# A nanobody on the helical surface of a bacterial repair protein

The target is a DNA alkylation repair protein from Bacteroidota, and the binder is a nanobody (VHH).

Target, numbered sequentially: MSTDLSIHAQLQAIKARLQAEASPEAGKSAAYFIPGIQKQYGVRMPVLNEIANLFKSGGLPLADALWIEGSHEEQLLAARIIGKLGRKDPEAVLERIERYSAGINNWAVCDALGMQAIHGIREKYQVELFALAHRLAMAESIWQRRLALVLVQWYTRHTHLVPEIEALVTVLENDEAYYVQKAISWIKRNLSKKK

Starting nanobody, numbered the same way: QVQLQESGGGLVQAGGSLRLTCALSERTDSLEELGWFRQPPGKEREFVASLILLNDSPHYTDSVKGRFTISRDNAENTLYLQMNSLKTEDTAVYYCAAQKKSGSGPIPFADYWGQGTQVTVSS

Backbone model:
Amino acid sequence: MSTDLSIHAQLQAIKARLQAEASPEAGKSAAYFIPGIQKQYGVRMPVLNEIANLFKSGGLPLADALWIEGSHEEQLLAARIIGKLGRKDPEAVLERIERYSAGINNWAVCDALGMQAIHGIREKYQVELFALAHRLAMAESIWQRRLALVLVQWYTRHTHLVPEIEALVTVLENDEAYYVQKAISWIKRNLSKKK
Amino acid sequence: QVQLQESGGGLVQAGGSLRLTCALSERTDSLEELGWFRQPPGKEREFVASLILLNDSPHYTDSVKGRFTISRDNAENTLYLQMNSLKTEDTAVYYCAAQKKSGSGPIPFADYWGQGTQVTVSS
């Protein structure tokens, strides 16, 4: 259905829906729980999930347009739409995640890129995702260093990958950034569940 | 089910010091992070400092760095906030917070909160 519209028309429909669903209460709550939001509509997550499903056929061009608009909700939608591509264009997905990561300014967008955006590629492209994680672990941005850890969270369920996850954690274990330490704690919790 | 009780608040002149104490009813084995928040008059509750229990990693909001120190005594199940060089803008009700081990969220998602202790800094 939404695939019958141009990317511009799809973007305008999304922006109209975000404006219509905006809530001062939702915006205040988001600002409290997610420090670092610079621009937002104030739209609750169930509405964003619905929009991502409705416009998933817009693919990478729509995700790029949403990312450029740059509101909190548009960045979350971009990550979700990328994750709904299935196995299409895995190299382009990896390239977007790395490029978008330079613009992360909060934990929610970071985790959306590290969890939602990789949904379609994580089963087959683990080598490439670990390579990306090791590049991000060396970055100056605390959000790129956190993203390195979030990208490998799903793999804590795979026993044969635990040594590789632990190697990445070792690279960052003395990092002074709060959100990096929280991601390490999260990984260690998940590893202990499996064992 | 974890109960938190703050103490040590009071009235102090600017430039003075106070030490806040938070007594926890249980050992911290099930906890991920402990923190201090404050609510200034007429404002929303805001983050002050926290301690990630994995390695006692301390974190502070910018306005208190170098003046406040978060620490704990694990044997006594106690969290502390040493507040030095107090300013009138530090006037607030201070809350202790604790977060369970779980899969997500920074310390504002804390599961347990104390009742608060008043700190008043006079000029």

Structures and outcomes alike are computed, not measured: each effect comes from comparing how a structure prediction model scores the interface before and after a change.

## The CDR3 arm and the acids of CDR1

The first mutant, K101T/G105Y, changes two CDR3 positions of the starting design, and its modelled interface improves. In the template, K101 lies against the target's R189, while G105 offers only a backbone hydrogen bond to K182. T101 has no steady contact, but Y105 now rests on W107. Nearby, S104 gains a backbone hydrogen bond to R146 and contact with W186. Removing a positive charge from beside R189 and adding an aromatic ring beside W107 both plausibly help, though the pair doesn't separate them. This mutant becomes the template.

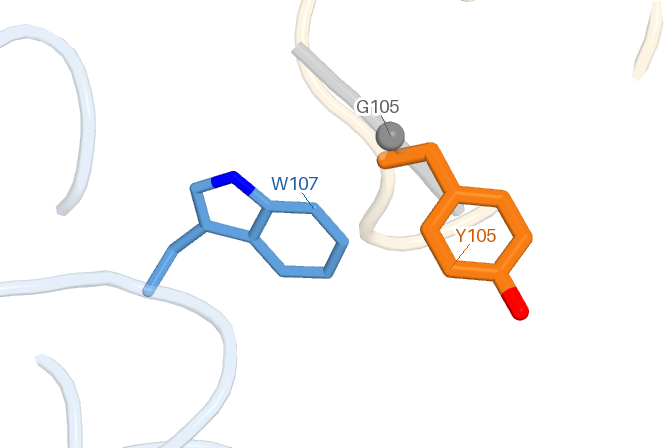
Close-up of G105Y beside the target's W107, with the old side chain in gray, the new one in orange and the target in blue. Here and below, any dashes link polar atoms that lie close in one sampled model; the text goes by what most predictions agree on, which may be fewer bonds.

E32A/F109V, in CDR1 and CDR3, makes the modelled interface deteriorate badly. E32 forms salt bridges with K182 and R189 and a hydrogen bond to S185; A32 reaches nothing steadily. F109 touches F33 and W107, and V109 keeps only F33. New contacts from T101 to R189 and from S102 to S185 don't make up the difference. The likely cost is a lost negative charge among basic residues, a lost aromatic ring, or both. The template stays as it was.

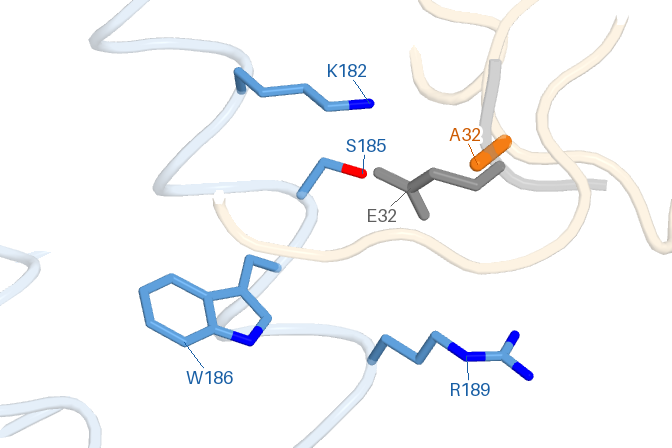
Close-up of E32A with the target's K182, S185, W186 and R189.

## CDR2 and the neighbouring CDR3 turn

N55Q/Y105R pairs a CDR2 mutation with a second change at 105, and the modelled interface improves again. N55 makes one hydrogen bond to Q181. The side chain of Q55 bonds to both the backbone and the side chain of Q181 and also touches S185, probably because it is longer. R105 gives up W107 for a faint contact with K182, and E32 loses its salt bridge to K182 while keeping the one to R189. The visible gains sit at Q55, but no variant isolates it. The double mutant is carried forward.

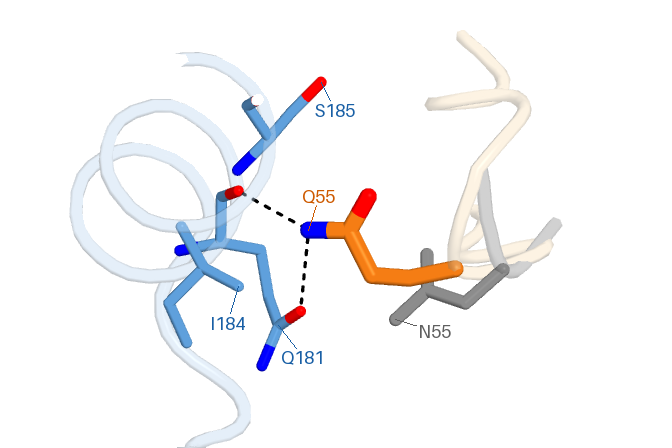
Close-up of N55Q with the target's Q181, I184 and S185.

With L54P/G103P, one proline in each of CDR2 and CDR3, the modelled interface deteriorates. L54 lies against K188 and R189; P54 shifts to S185 and K188. P103 gains firm contact with W186, which G103 only grazes. Yet S104 loses both its backbone bond to R146 and its contact with W186, and the framework residue E44 loses its salt bridge with K28. Proline's rigidity may disturb the loops, though which one matters more is unknown. The template is kept.

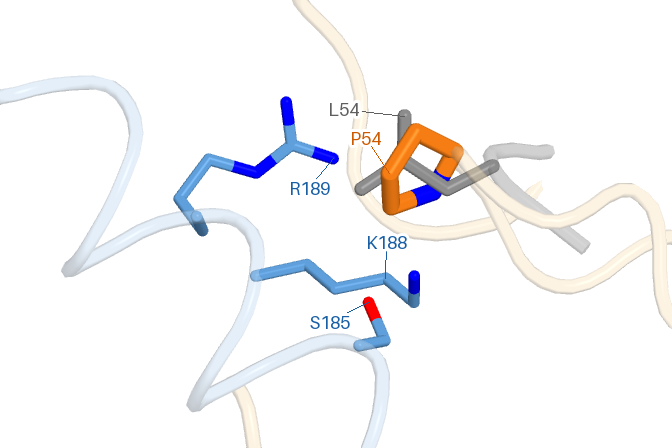
Close-up of L54P with the target's S185, K188 and R189.

## The CDR3 turn, residues 101 to 105

T101A/S102G leaves the modelled interface about where it was. Neither T101 nor S102 has a steady partner in the template. A101 settles against R189, G102 still touches nothing, and R105 gains a backbone hydrogen bond to K182. E32 exchanges its packing against R189 for a hydrogen bond to S185. Side chains with little to hold are, reasonably enough, cheap to trim. The template is unchanged.

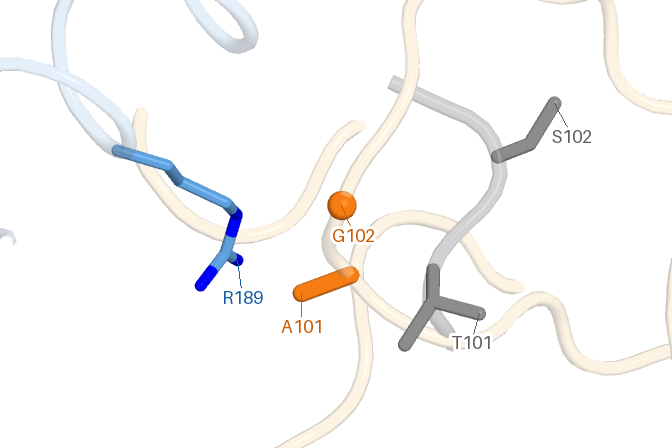
Close-up of T101A and S102G with the target's R189.

In G103L/R105K, the modelled interface deteriorates severely. L103 presses on W186, where glycine only grazed it, and K105, like R105, makes only slight contact, now with Y178 and K182. S104 adds a side-chain hydrogen bond to R146, but P106 loses its hold on Y178. These contacts don't explain so large a drop; leucine's bulk at 103 is one possible cause. The mutant is set aside.

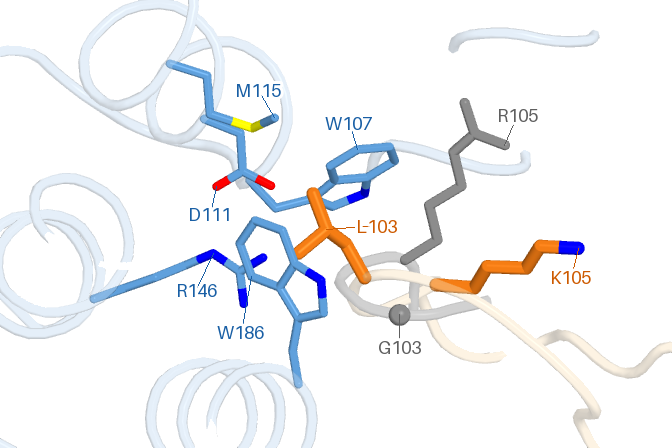
Close-up of G103L and R105K with the target's W107, D111, M115, R146 and W186.

G103V/S104D also weakens the modelled interface severely. V103 gains contact with W186, but the larger change is next door. S104 hydrogen-bonds to D111, holds R146 through its backbone and lies against W186; D104 keeps only slight contact with W107 and W186. An acid placed near the target's own D111 is probably repelled. E44 also loses K28, and P108 loses F33. With both positions changed, the blame can't be divided, and the template stands.

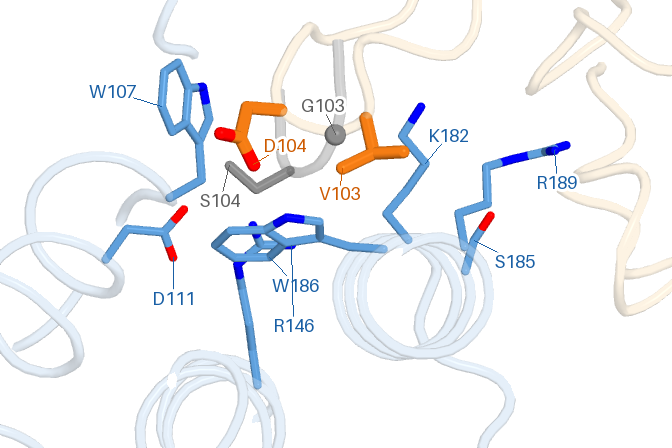
Close-up of G103V and S104D with the target's W107, D111, R146, K182, S185, W186 and R189.

## From CDR1 to the aromatic end of CDR3

E32Q/S104W/P108L produces no real change in the modelled interface. Q32 still lies against R189 but gives up the salt bridge. W104 loses the hydrogen bond to D111, keeps the backbone bond to R146, and covers W107 as well as W186. L108 extends P108's contact with F33 to Y32 and P35. Added nonpolar contact may be offsetting the lost charge pair. The template is retained.

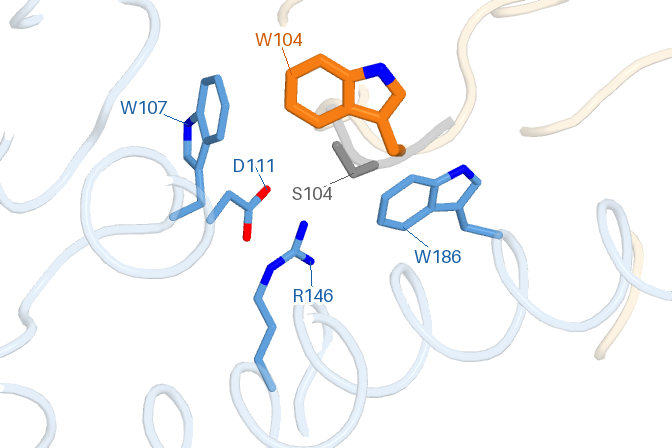
Close-up of S104W with the target's W107, D111, R146 and W186.

E33M/P106F, in CDR1 and CDR3, causes a severe deterioration of the modelled interface. In the template, E33 forms a salt bridge with K182 and both bonds to and packs against Y178, while P106 nestles among W107, Y178 and Y179. For the mutant, the model doesn't settle on a trustworthy placement, so the new contacts can't be read. Methionine cannot supply the charge that pairs with K182, which may be part of the loss; the share due to F106 is unknown. The template remains.

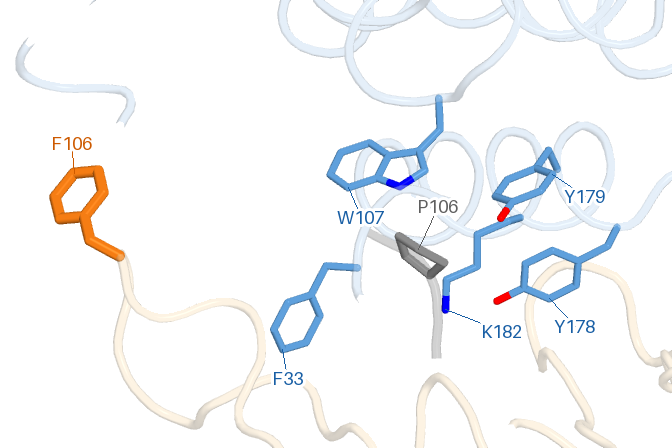
Close-up of P106F, laid onto the earlier design's pose, with the target's F33, W107, Y178, Y179 and K182.

S50T/S102G/P108Y improves the modelled interface. T50, in CDR2, rests firmly on Y178, which S50 only brushes. G102, like S102, has no steady contact. Y108 reaches Y32, F33 and P35, where P108 met only F33. E32 loses its salt bridge with R189, yet the balance is still favorable. The larger aromatic side chain at 108 offers a plausible reason, with T50 perhaps contributing. This triple mutant is the new template, and in it R105 lies against W107.

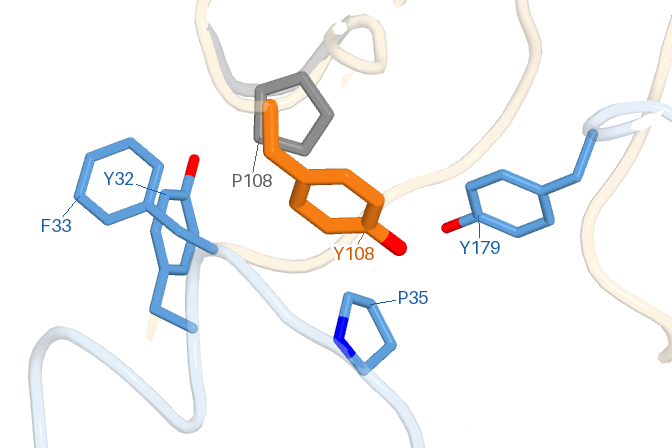
Close-up of P108Y with the target's Y32, F33, P35 and Y179.

## Around W107 and W186

When T50V/R105G is introduced, the modelled interface deteriorates. V50 keeps the contact with Y178. G105 leaves W107 and makes a backbone hydrogen bond to K182, while E32 gains a salt bridge with that same lysine. Since valine and threonine are similar in size and touch the same residue, the missing side chain at 105 is the likelier cause, though not a proven one. The template holds its place.

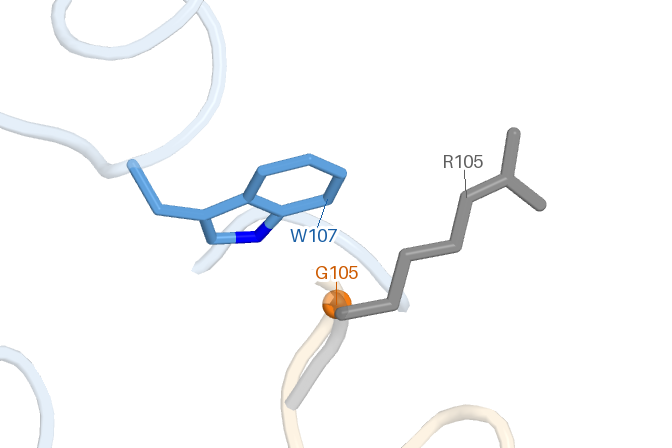
Close-up of R105G with the target's W107.

S104L/R105Y leaves the modelled interface essentially level. L104 preserves the backbone bond to R146 and the contact with W186, and spreads onto V150 and A183. Y105 covers W107 just as R105 does. Arginine's long side chain and tyrosine's ring thus appear interchangeable here, at least in this company. The template is not replaced.

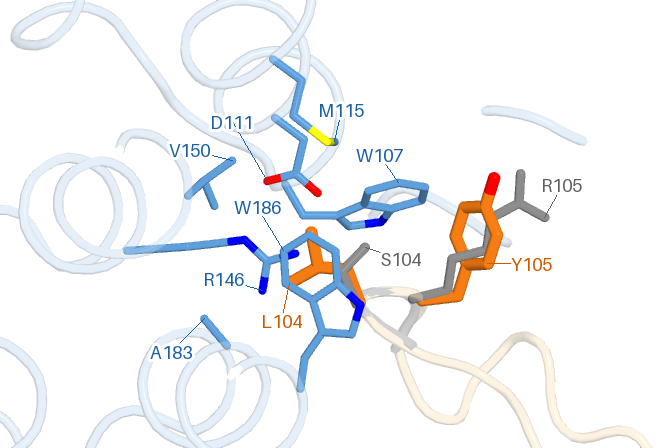
Close-up of S104L and R105Y with the target's W107, D111, M115, R146, V150, A183 and W186.

## The CDR2 edge and the core of CDR3

L54F/P106F/I107T sharply worsens the modelled interface. F54 keeps L54's contacts with K188 and R189, so the visible damage lies in CDR3. F106 loses W107 and Y179 and only skims Y178; T107 loses the backbone hydrogen bond that I107 makes to Y178. S104 also lets go of R146 and W186, and E44 of K28. New contacts from E32, S57 and T101 don't compensate. Phenylalanine may be too large for the place proline fills, but the three mutations remain entangled. The template carries on.

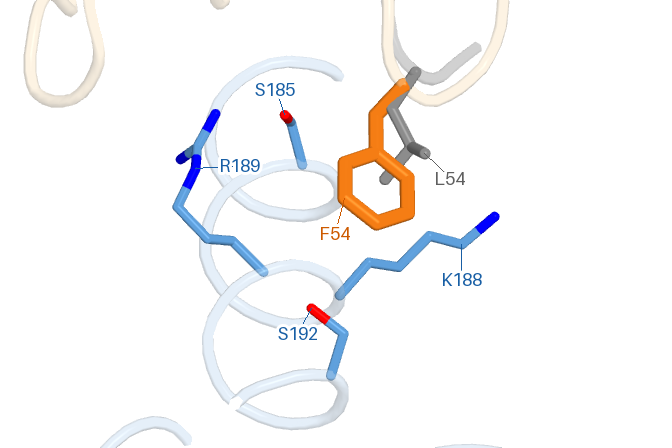
Close-up of L54F with the target's S185, K188, R189 and S192.

S57R/G103A gives a modelled interface that deteriorates, despite new bonds. S57, in CDR2, only brushes Q181; the side chain of R57 packs there and hydrogen-bonds to N174 and to the backbone of E173. A103 makes the same faint contacts with K182 and W186 as glycine. E32 regains a salt bridge with R189 and a bond to S185. The contacts don't explain the loss, and the template stays.

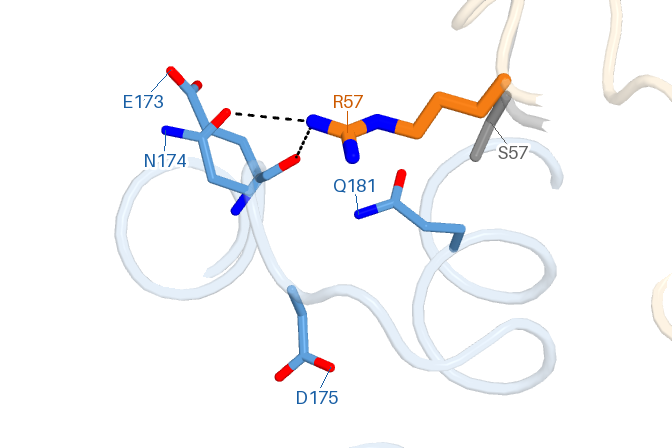
Close-up of S57R with the target's E173, N174, D175 and Q181.

## E33 and its surroundings

E33D/Q55L leaves the modelled interface about the same. D33 retains the salt bridge and packing with K182 but loses Y178. L55 gives up both hydrogen bonds to Q181 and instead covers Q181, I184, S185 and K188. Keeping the negative charge at 33 probably limits the cost, while nonpolar contact at 55 may stand in for hydrogen bonds. The template is not displaced.

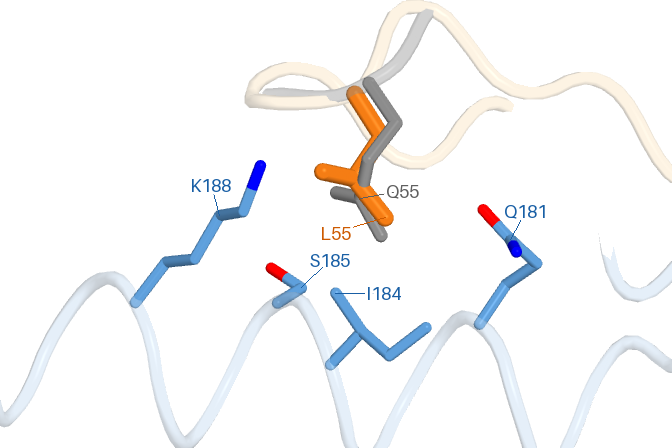
Close-up of Q55L with the target's Q181, I184, S185 and K188.

E33S/I52L brings a severe deterioration of the modelled interface. S33 has no steady contact, so the salt bridge with K182 and the contacts with Y178 vanish. L52 keeps Q181 and K182 but also loses Y178. E32 picks up salt bridges with K182 and R189, without rescuing the mutant. The missing charge at 33 is a likely cause, with I52L a possible accomplice. The template persists.

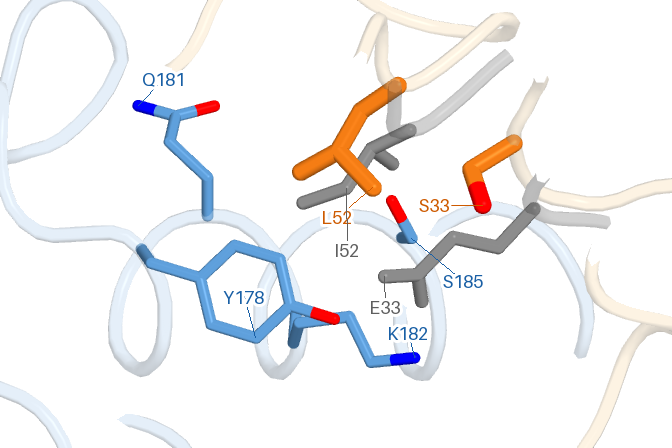
Close-up of E33S and I52L with the target's Y178, Q181, K182 and S185.

E33S/Y108F also costs the modelled interface heavily. Here S33 does hydrogen-bond to K182, but without a charge to pair with the lysine. F108 touches only P35, losing Y32 and F33. E32 again forms salt bridges with K182 and R189, and again this isn't enough. Serine at 33 is common to this mutant and the previous one, which strengthens suspicion of it without isolating it. The template is unchanged.

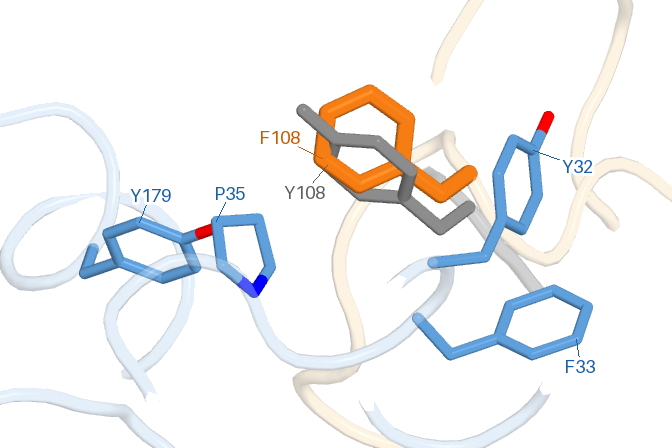
Close-up of Y108F with the target's Y32, F33, P35 and Y179.

The best design overall is therefore the S50T/S102G/P108Y mutant, which also carries N55Q, K101T and R105 from earlier steps. Its modelled interface is much improved over the starting design.

Final nanobody: QVQLQESGGGLVQAGGSLRLTCALSERTDSLEELGWFRQPPGKEREFVATLILLQDSPHYTDSVKGRFTISRDNAENTLYLQMNSLKTEDTAVYYCAAQKTGGSRPIYFADYWGQGTQVTVSS

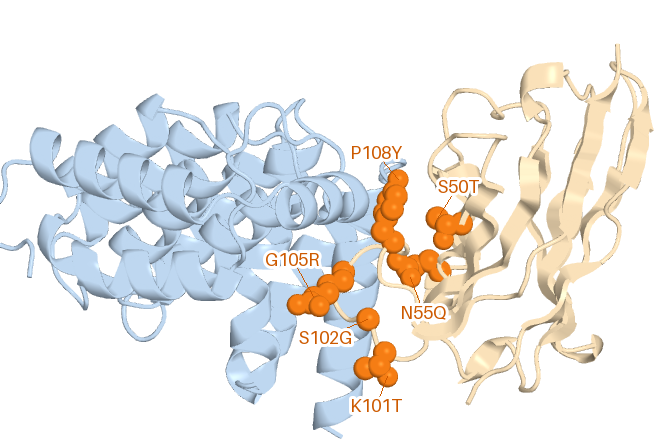
The whole final complex, with the target in pale blue, the nanobody in pale orange and the side chains that differ from the start as orange spheres.

## What this target wants from a binder

The predictions favor an acid at 33, facing K182: aspartate is tolerated, while every mutant with serine or methionine there fares much worse. E32 adds charge near K182 and R189, but glutamine is tolerated in one combination.

In CDR2, they favor a side chain at 55 that reaches Q181 and S185, either glutamine or leucine, and a residue at 50 that rests on Y178. L54 is best left alone, since proline and phenylalanine appear only in losing combinations.

In CDR3, they favor arginine or tyrosine at 105 to cover W107, proline at 106 among W107, Y178 and Y179, and tyrosine at 108 against Y32, F33 and P35. Position 104 accepts serine, leucine or tryptophan beside W186, but an acid near D111 looks unwise. Glycine at 103 seems worth keeping: alanine, valine, leucine and proline all accompany losses, though never alone. Finally, new contacts aren't sufficient in themselves, as S57R/G103A shows.